# Shaping a nanobody against a bacterial ferredoxin

A protein surface built from strands and loops poses a mixed chemical problem. Charged side chains lie beside hydrophobic ones, and exposed backbone groups need new hydrogen-bond partners if a binder displaces their water. Here that surface belongs to the ferredoxin subunit of bacterial 3-phenylpropionate/cinnamic acid dioxygenase, and the binder is a 125-residue nanobody.

Target sequence: MQLAAKLNDIPNWGKKVVELNGVQVVFVNVKGEIFACENECPHQGSPLNAGIVKDGPTLSCPRHGYKFNLRTGACIDYPEFLLKTYPVKIDGDDVYVELG

Starting nanobody: DVQLVESGGGLVQPGGSLRLSCAASGRSVSSYNMGWFRQAPGKEREFVVAITAVGSTIDAVSLEGRFTISRDNAKNTVYLQINSLRPEDTAVYYCASTKFRLSYGLEDEDNYAYWGQGTLVTVSS

The predicted pose of the binder on its target:
């Protein structure tokens, strides 16, 4: 895992995009829990950093409103779409991610 | 030193209910992921339910929602409520905690660093 962000830089309900190894990673804070996913909607490639964060936890694509479960990557409405998510580890204020 | 001590096990009748307790010391139960696992005689230890630091819960689908995790932060204690007890629920129940807050793999016992010694639940036939 690599250090990607500080926990305090990602406010509740907020997002932060970090470029790591040429990949844009979206970090999402849901009530203190941090999730990480790719910044490209699997439906048509729209950036996800402008999407809506809700408790589920979900992130919606801003173009068509498709909602993705941030824990599993599954699209709630259309199971053929899978958002790539990344394992996150938090150690104090340090947020680590594994890109694979 | 992190210690987890389970209690509340015993002999119960089928159809009954039981609440197990996991008293923690050396860390707050609200700061890390906490989980319950069980090991029936002759079987591998299996995941039952977990609670994240922020209170989200994950349960084993095969257990049909009969197992509910909760916590009391003031007592630094995690609970397992077991309802509609069946003979196949006979097992040693273990409380566990992750070393770090994880967004993944809470059903995987290899992600848990701290374990109690377990409490035996026996469901009479």

Structures and outcomes alike are computed rather than measured, with each effect judged by comparing predicted interfaces. Numbering is sequential along each chain and follows no antibody scheme. Each round alters the current lead, the best design so far, in its binding loops: CDR1, CDR2 or CDR3.

## Round 1: Positions 56 and 58

CDR2 takes two changes, S to L at position 56 and I to A at position 58. The starting design has no reliable placement on the target, so neither old residue has known partners. The pair is predicted to be harmful. The variant is also unsettled, leaving no contacts to explain the result.

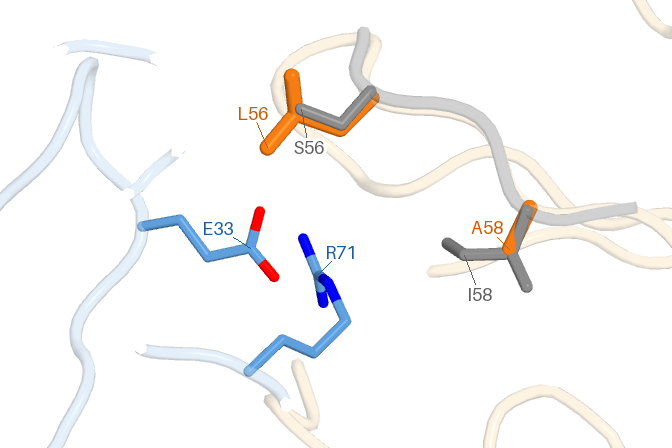
S to L at position 56 and I to A at position 58 near target E33 and R71, with old side chains gray, new ones orange and target residues blue. Each close-up shows one of several predicted models, with close polar atoms joined by dashes; the text follows the consensus of the predictions, so the two can differ.

## Round 2: Positions 100 and 103

CDR3 of the starting design, whose contacts are undefined, receives F to K at position 100 and S to V at position 103. Predicted binding is weaker. An aromatic ring becomes a charge and a hydroxyl gives way to a hydrophobic branch, but without a dependable complex the cause is unclear.

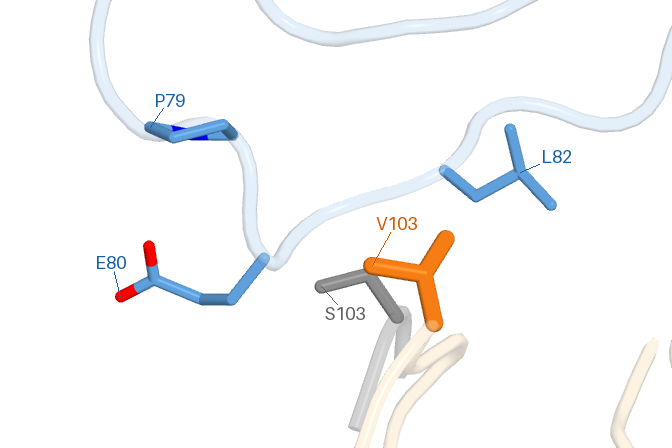
S to V at position 103 near target P79, E80 and L82, with the old binder laid onto the new pose.

## Round 3: Positions 32 and 108

The changes are Y to G at position 32 in CDR1 and D to S at position 108 in CDR3, again with no established contacts beforehand. This is a far better predicted binder, and it becomes the current lead.

The nanobody now settles on the target through CDR2 and CDR3, yet neither new residue makes a consistent contact. Removing a bulky ring or a negative charge may help indirectly, by letting the loops rearrange. The two contributions cannot be separated.

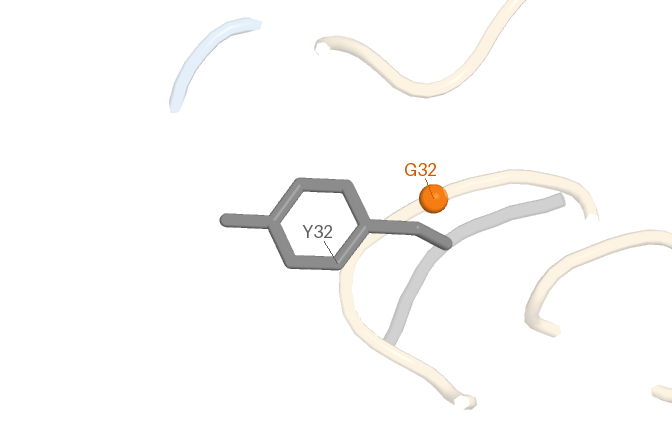
Y to G at binder position 32, with no target residue close enough to draw.

## Round 4: Position 56

In the new lead, binder S56 hydrogen-bonds to target E33. The change, S to N at position 56, is predicted to be harmful. The longer amide still bonds to target E33, so the contacts do not account for the decline.

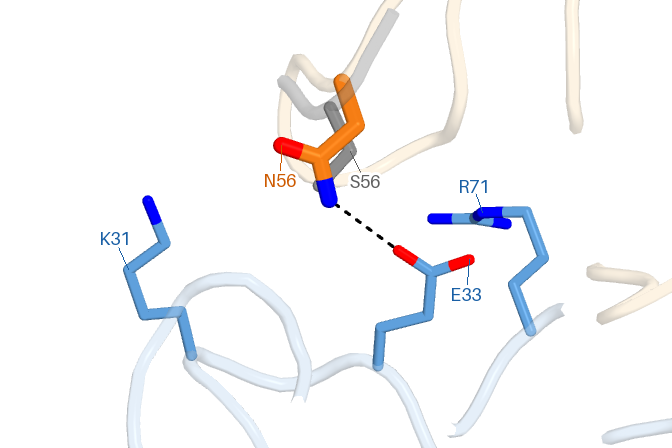
S to N at position 56, with target K31, E33 and R71.

## Round 5: Position 104

Y to R at position 104 replaces a CDR3 ring that rests against target M1, P87 and V88. Predicted binding is much weaker. Arginine stays against target P87 and gains a hydrogen bond to target T85, but loses the other two partners. A flexible, charged side chain is probably a poor cover for this hydrophobic patch.

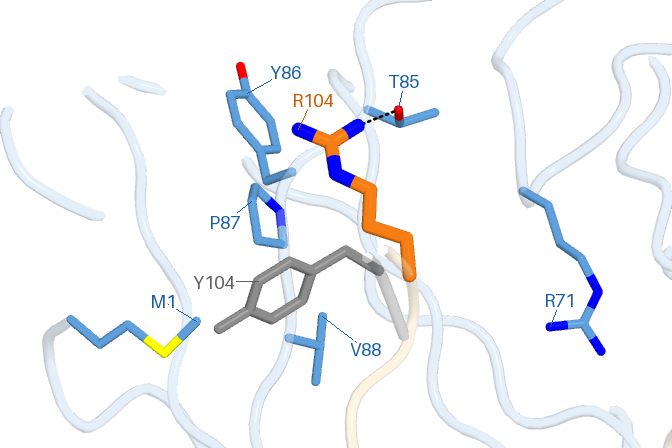
Y to R at position 104, with target M1, T85, P87 and V88.

## Round 6: Position 56

S to A at position 56 removes the hydroxyl that bonds to target E33. The change is predicted to be harmless but brings no gain, and the current lead keeps serine. Alanine only grazes target E33 and R71, which suggests that serine's hydrogen bond is worth little. Exposed polar groups can often bond equally well to water.

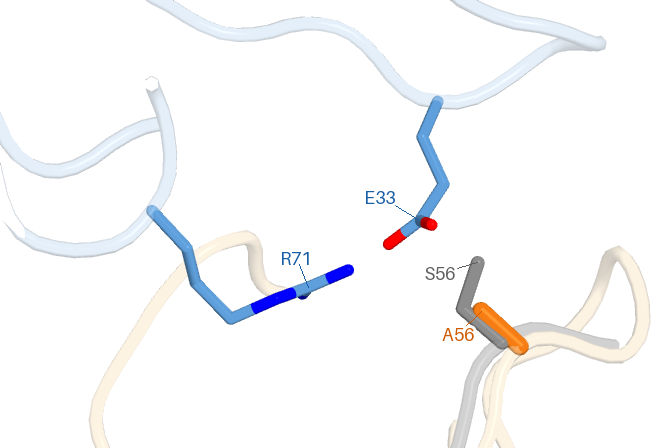
S to A at position 56, beside target E33 and R71.

## Round 7: Positions 56 and 104

S to Y at position 56 enlarges a partner of target E33, while Y to I at position 104 removes the ring lying on target M1, P87 and V88. Together they are predicted to be very damaging. The nanobody loses its defined placement. Crowding in CDR2 or poorer coverage by the branched isoleucine could be responsible.

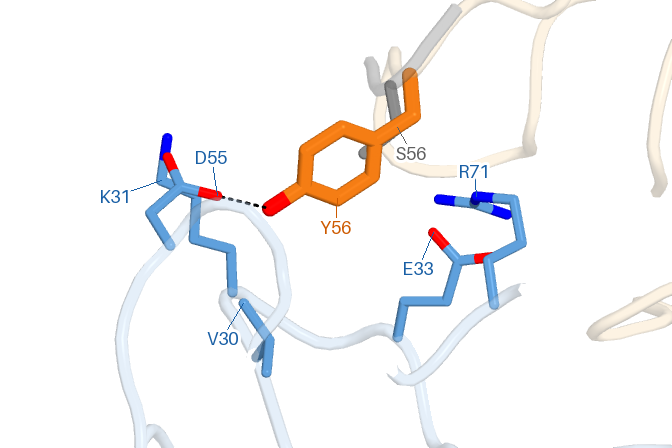
S to Y at position 56, with target K31, E33 and R71 among the neighbors.

## Round 8: Positions 100 and 104

Binder F100 lies against target K89 and D91, and binder Y104 covers the patch around target P87. The changes are F to T at position 100 and Y to W at position 104. The result is a far poorer predicted binder, with no trustworthy bound arrangement. Threonine offers less surface and tryptophan needs more room, so either may contribute.

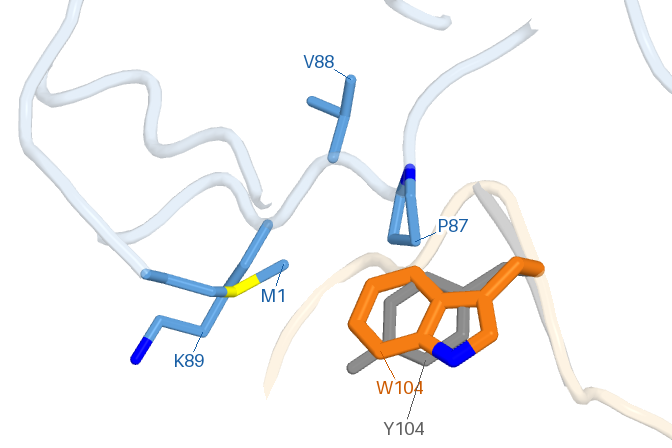
Y to W at position 104, with target M1, P87, V88 and K89.

## Round 9: Positions 101 and 104

R to K at position 101 accompanies Y to V at position 104, the residue on the hydrophobic patch. Binder R101 hydrogen-bonds to the backbone of target G32, leans on target I90 and pairs with it backbone to backbone. Predicted binding is far weaker, and the complex becomes uncertain. Keeping a positive charge is not enough in this pair, though the lost ring could explain the result by itself.

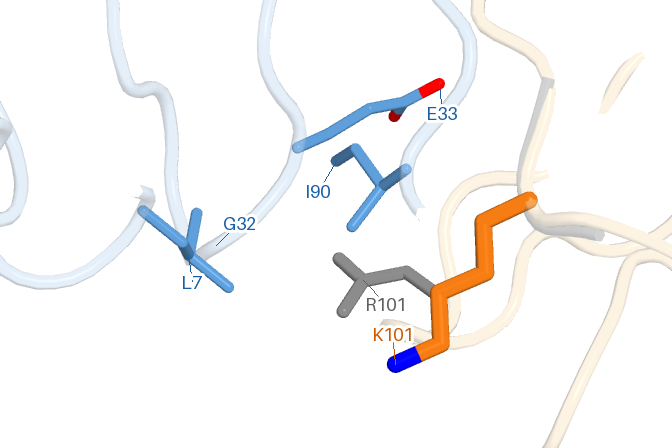
R to K at position 101, with target L7, G32, E33 and I90.

## Round 10: Position 101

R to H at position 101 alters only the residue that spans target G32 and I90. It is predicted to be very harmful. No convincing placement survives. Histidine is shorter, stiffer and mostly uncharged, and it probably cannot reproduce arginine's combination of a long stem and a hydrogen-bonding tip.

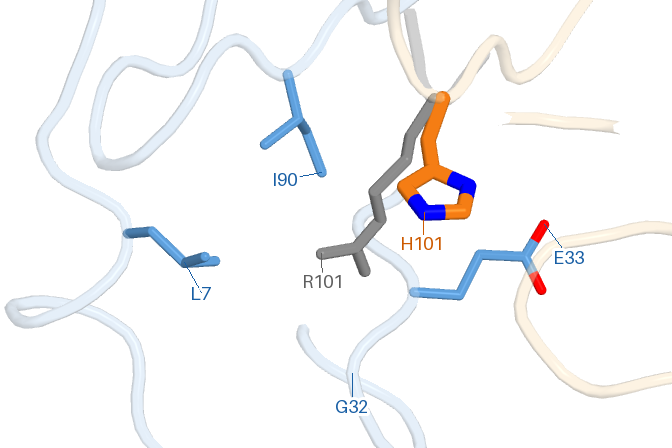
R to H at position 101, near target L7, G32, E33 and I90.

## Round 11: Position 100

F to V at position 100 shrinks the side chain lying against target K89 and D91. Predicted binding is much weaker, and the nanobody can no longer be placed reliably. Hydrophobic character alone appears insufficient. A broad ring can cover the carbon portions of charged side chains, such as lysine's stem, which valine may be too short to reach.

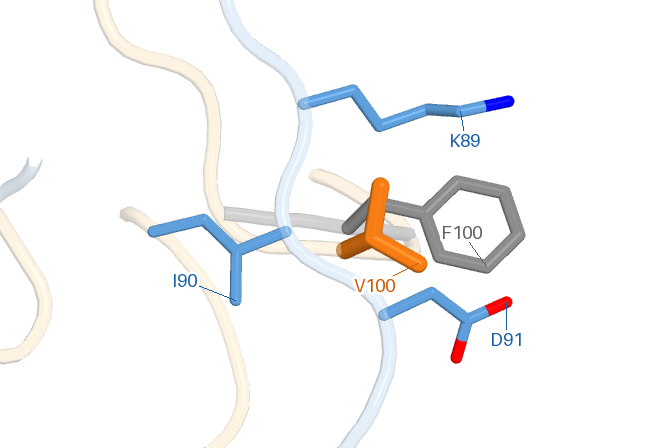
F to V at position 100, with target K89, I90 and D91.

## Round 12: Position 58

I to P at position 58 replaces a CDR2 residue that touches target R71. The change is predicted to be helpful and enters the current lead. Proline touches the same arginine, so no new partner at this position explains the gain. Its ring restricts the backbone and may hold the end of CDR2 in a favorable shape.

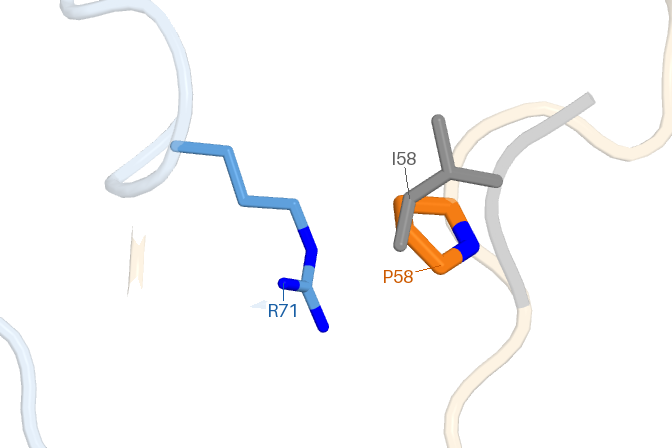
I to P at position 58, beside target R71.

## Round 13: Positions 100 and 101

F to G at position 100 removes the ring on target K89 and D91, and R to V at position 101 shortens the partner of target G32 and I90. The combination is predicted to be severely damaging. No clear binding mode remains, plausibly because adjacent residues both lose contact surface while glycine loosens the loop.

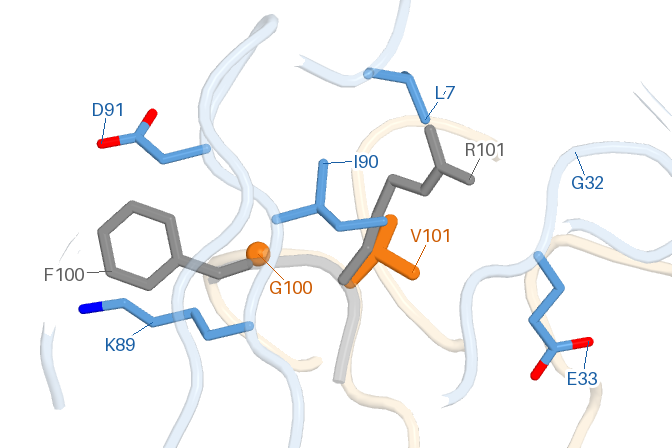
F to G at position 100 and R to V at position 101, laid onto the earlier design's pose near target G32, K89, I90 and D91.

## Round 14: Position 101

R to Y at position 101 puts a phenol where arginine meets target G32 and I90. The variant is a poorer predicted binder.

Tyrosine preserves both the packing and the backbone bond with target I90. It also lies against target E33 and hydrogen-bonds to that residue and to the backbone of target I34. However, the bond to target G32 disappears, and binder Y104 loses touch with target V88. The new contacts seem to come at the expense of fit further along the loop.

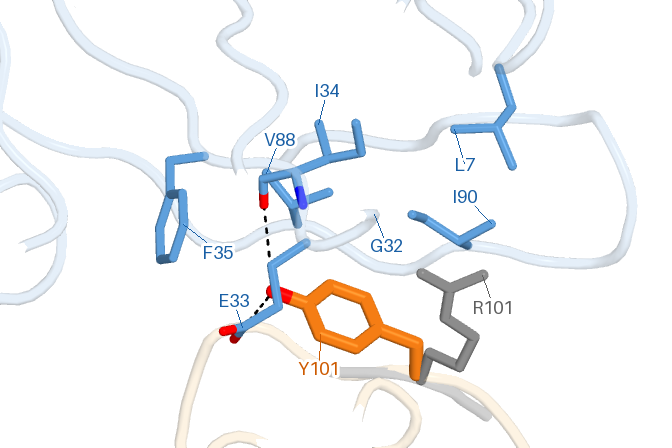
R to Y at position 101, with target G32, E33, I34, V88 and I90.

## Round 15: Positions 54 and 103

The changes are V to S at position 54 and S to W at position 103. Binder V54 rests on target G32 and E33, while binder S103 nestles against target V88, bonding to its backbone through both main chain and hydroxyl. Predicted binding is far weaker, with no dependable complex. Tryptophan may be too large where the backbones approach so closely, although losing valine's packing could also matter.

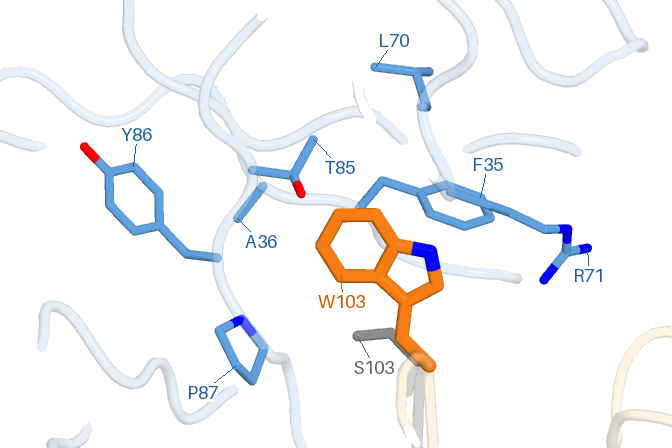
S to W at position 103, laid onto the earlier design's pose near target F35, R71, Y86 and P87.

## Round 16: Positions 56 and 100

In the current lead, binder S56 hydrogen-bonds to target R71 as well as E33. S to T at position 56 is paired with F to L at position 100, the residue against target K89 and D91. These changes are predicted to be very harmful, and the placement becomes uncertain. Leucine may lack the necessary flat surface, as valine seems to in round 11, but threonine's added methyl cannot be cleared of blame.

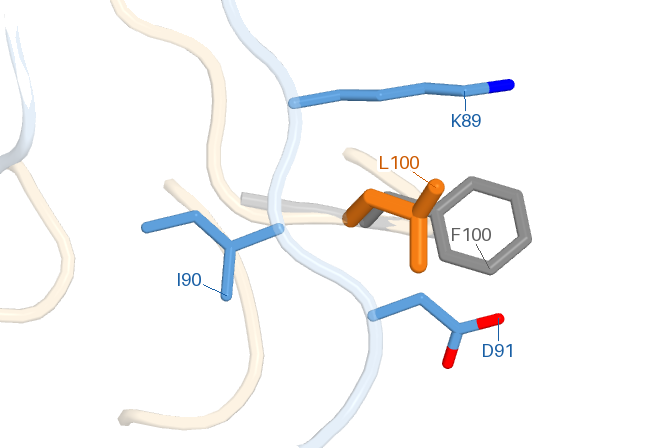
F to L at position 100, with target K89, I90 and D91.

## Round 17: Positions 101 and 103

R to Q at position 101 alters the partner of target G32 and I90, and S to T at position 103 alters the partner of target V88. Predicted binding is weaker.

Glutamine keeps the contacts with target I90 but lacks the bond to target G32. Threonine keeps the hydrogen bonds to target V88, while its packing shifts to target F35. The surviving backbone pairing may limit the damage, and either side chain could cause the decline.

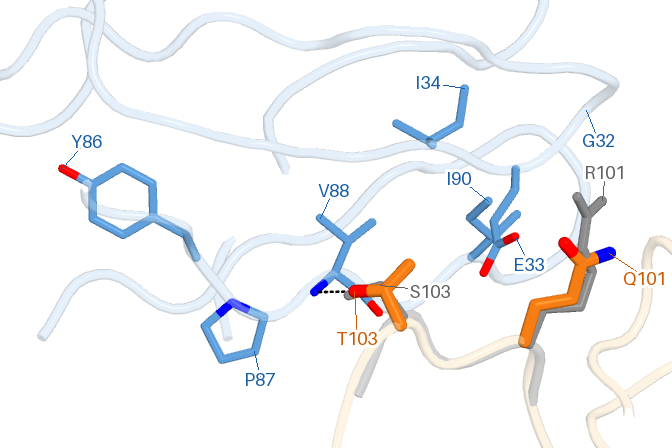
R to Q at position 101 and S to T at position 103, with target G32, V88 and I90.

## Round 18: Positions 54 and 101

V to F at position 54 adds bulk against target G32 and E33, while R to G at position 101 deletes the side chain reaching target G32 and I90. This is a much poorer predicted binder, without a settled orientation. Losing arginine is a plausible cause given rounds 10 and 14, though the added ring may also crowd the site.

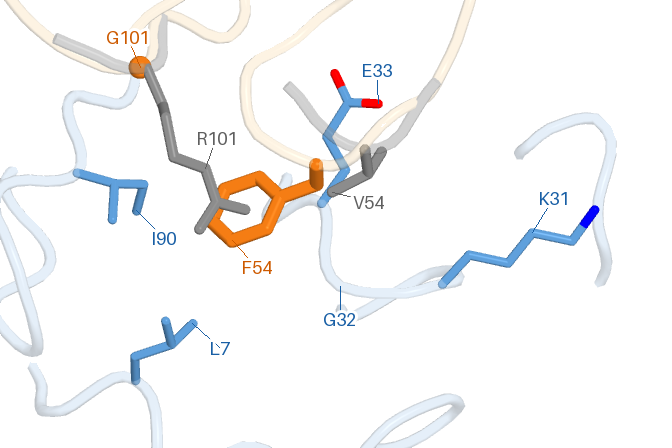
V to F at position 54 and R to G at position 101, with target G32, E33 and I90.

## Round 19: Positions 52 and 56

T to N at position 52 comes with S to N at position 56. Binder T52 touches target E33 without a hydrogen bond, and binder S56 bonds to target E33 and R71. The pair is predicted to be advantageous and is carried forward.

Both asparagines now hydrogen-bond to target E33, whose carboxylate can accept several donors, while position 56 gives up its bond to target R71. Since N56 alone is predicted to be harmful in round 4, the gain may come from N52, from cooperation between the amides, or from a different setting created by binder P58.

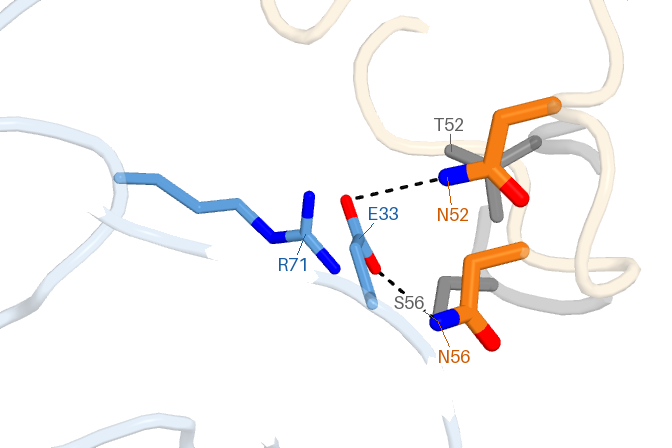
T to N at position 52 and S to N at position 56, with target E33 and R71.

## What the predictions favor

The best design overall comes from round 19: DVQLVESGGGLVQPGGSLRLSCAASGRSVSSGNMGWFRQAPGKEREFVVAINAVGNTPDAVSLEGRFTISRDNAKNTVYLQINSLRPEDTAVYYCASTKFRLSYGLESEDNYAYWGQGTLVTVSS

It differs from the start by carrying G32, N52, N56, P58 and S108. Its predicted binding is far stronger, and the modelled interface is moderately confident.

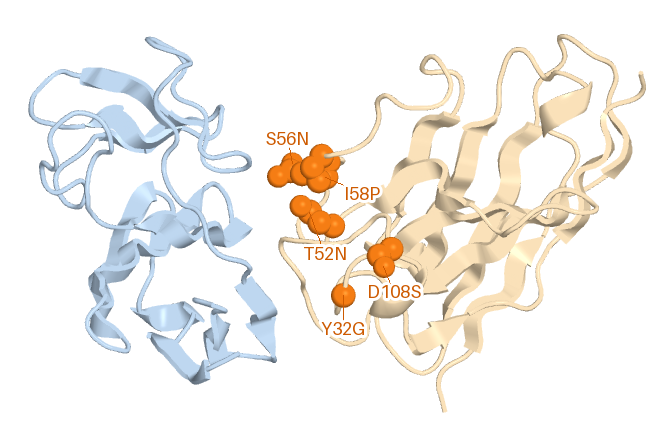
The final complex, with the target pale blue, the binder pale orange and side chains that differ from the start as orange spheres.

The predictions favor a CDR3 that runs along the target strand from V88 to D91, with binder positions 101 and 103 pairing backbone to backbone with target I90 and V88. Around that pairing, they prefer phenylalanine at 100 against target K89 and D91, arginine at 101 reaching the backbone of target G32, and tyrosine at 104 over target M1, P87 and V88. A small hydroxyl side chain appears to suit position 103, although it is never varied alone. Binder L102 also touches target K89 but is untested.

In CDR2, the predictions favor amide donors at 52 and 56 together around target E33, and proline at 58 against target R71. Valine at 54 remains beside target G32 and E33, with alternatives tried only in pairs. Away from the contacts, binder G32 and S108 are jointly favored.

The changes to avoid are those that shrink the ring at 100, replace the arginine at 101 or trade the ring at 104 for a charge. At this site, an added hydrogen bond does not improve predicted binding when it costs the contacts that anchor CDR3.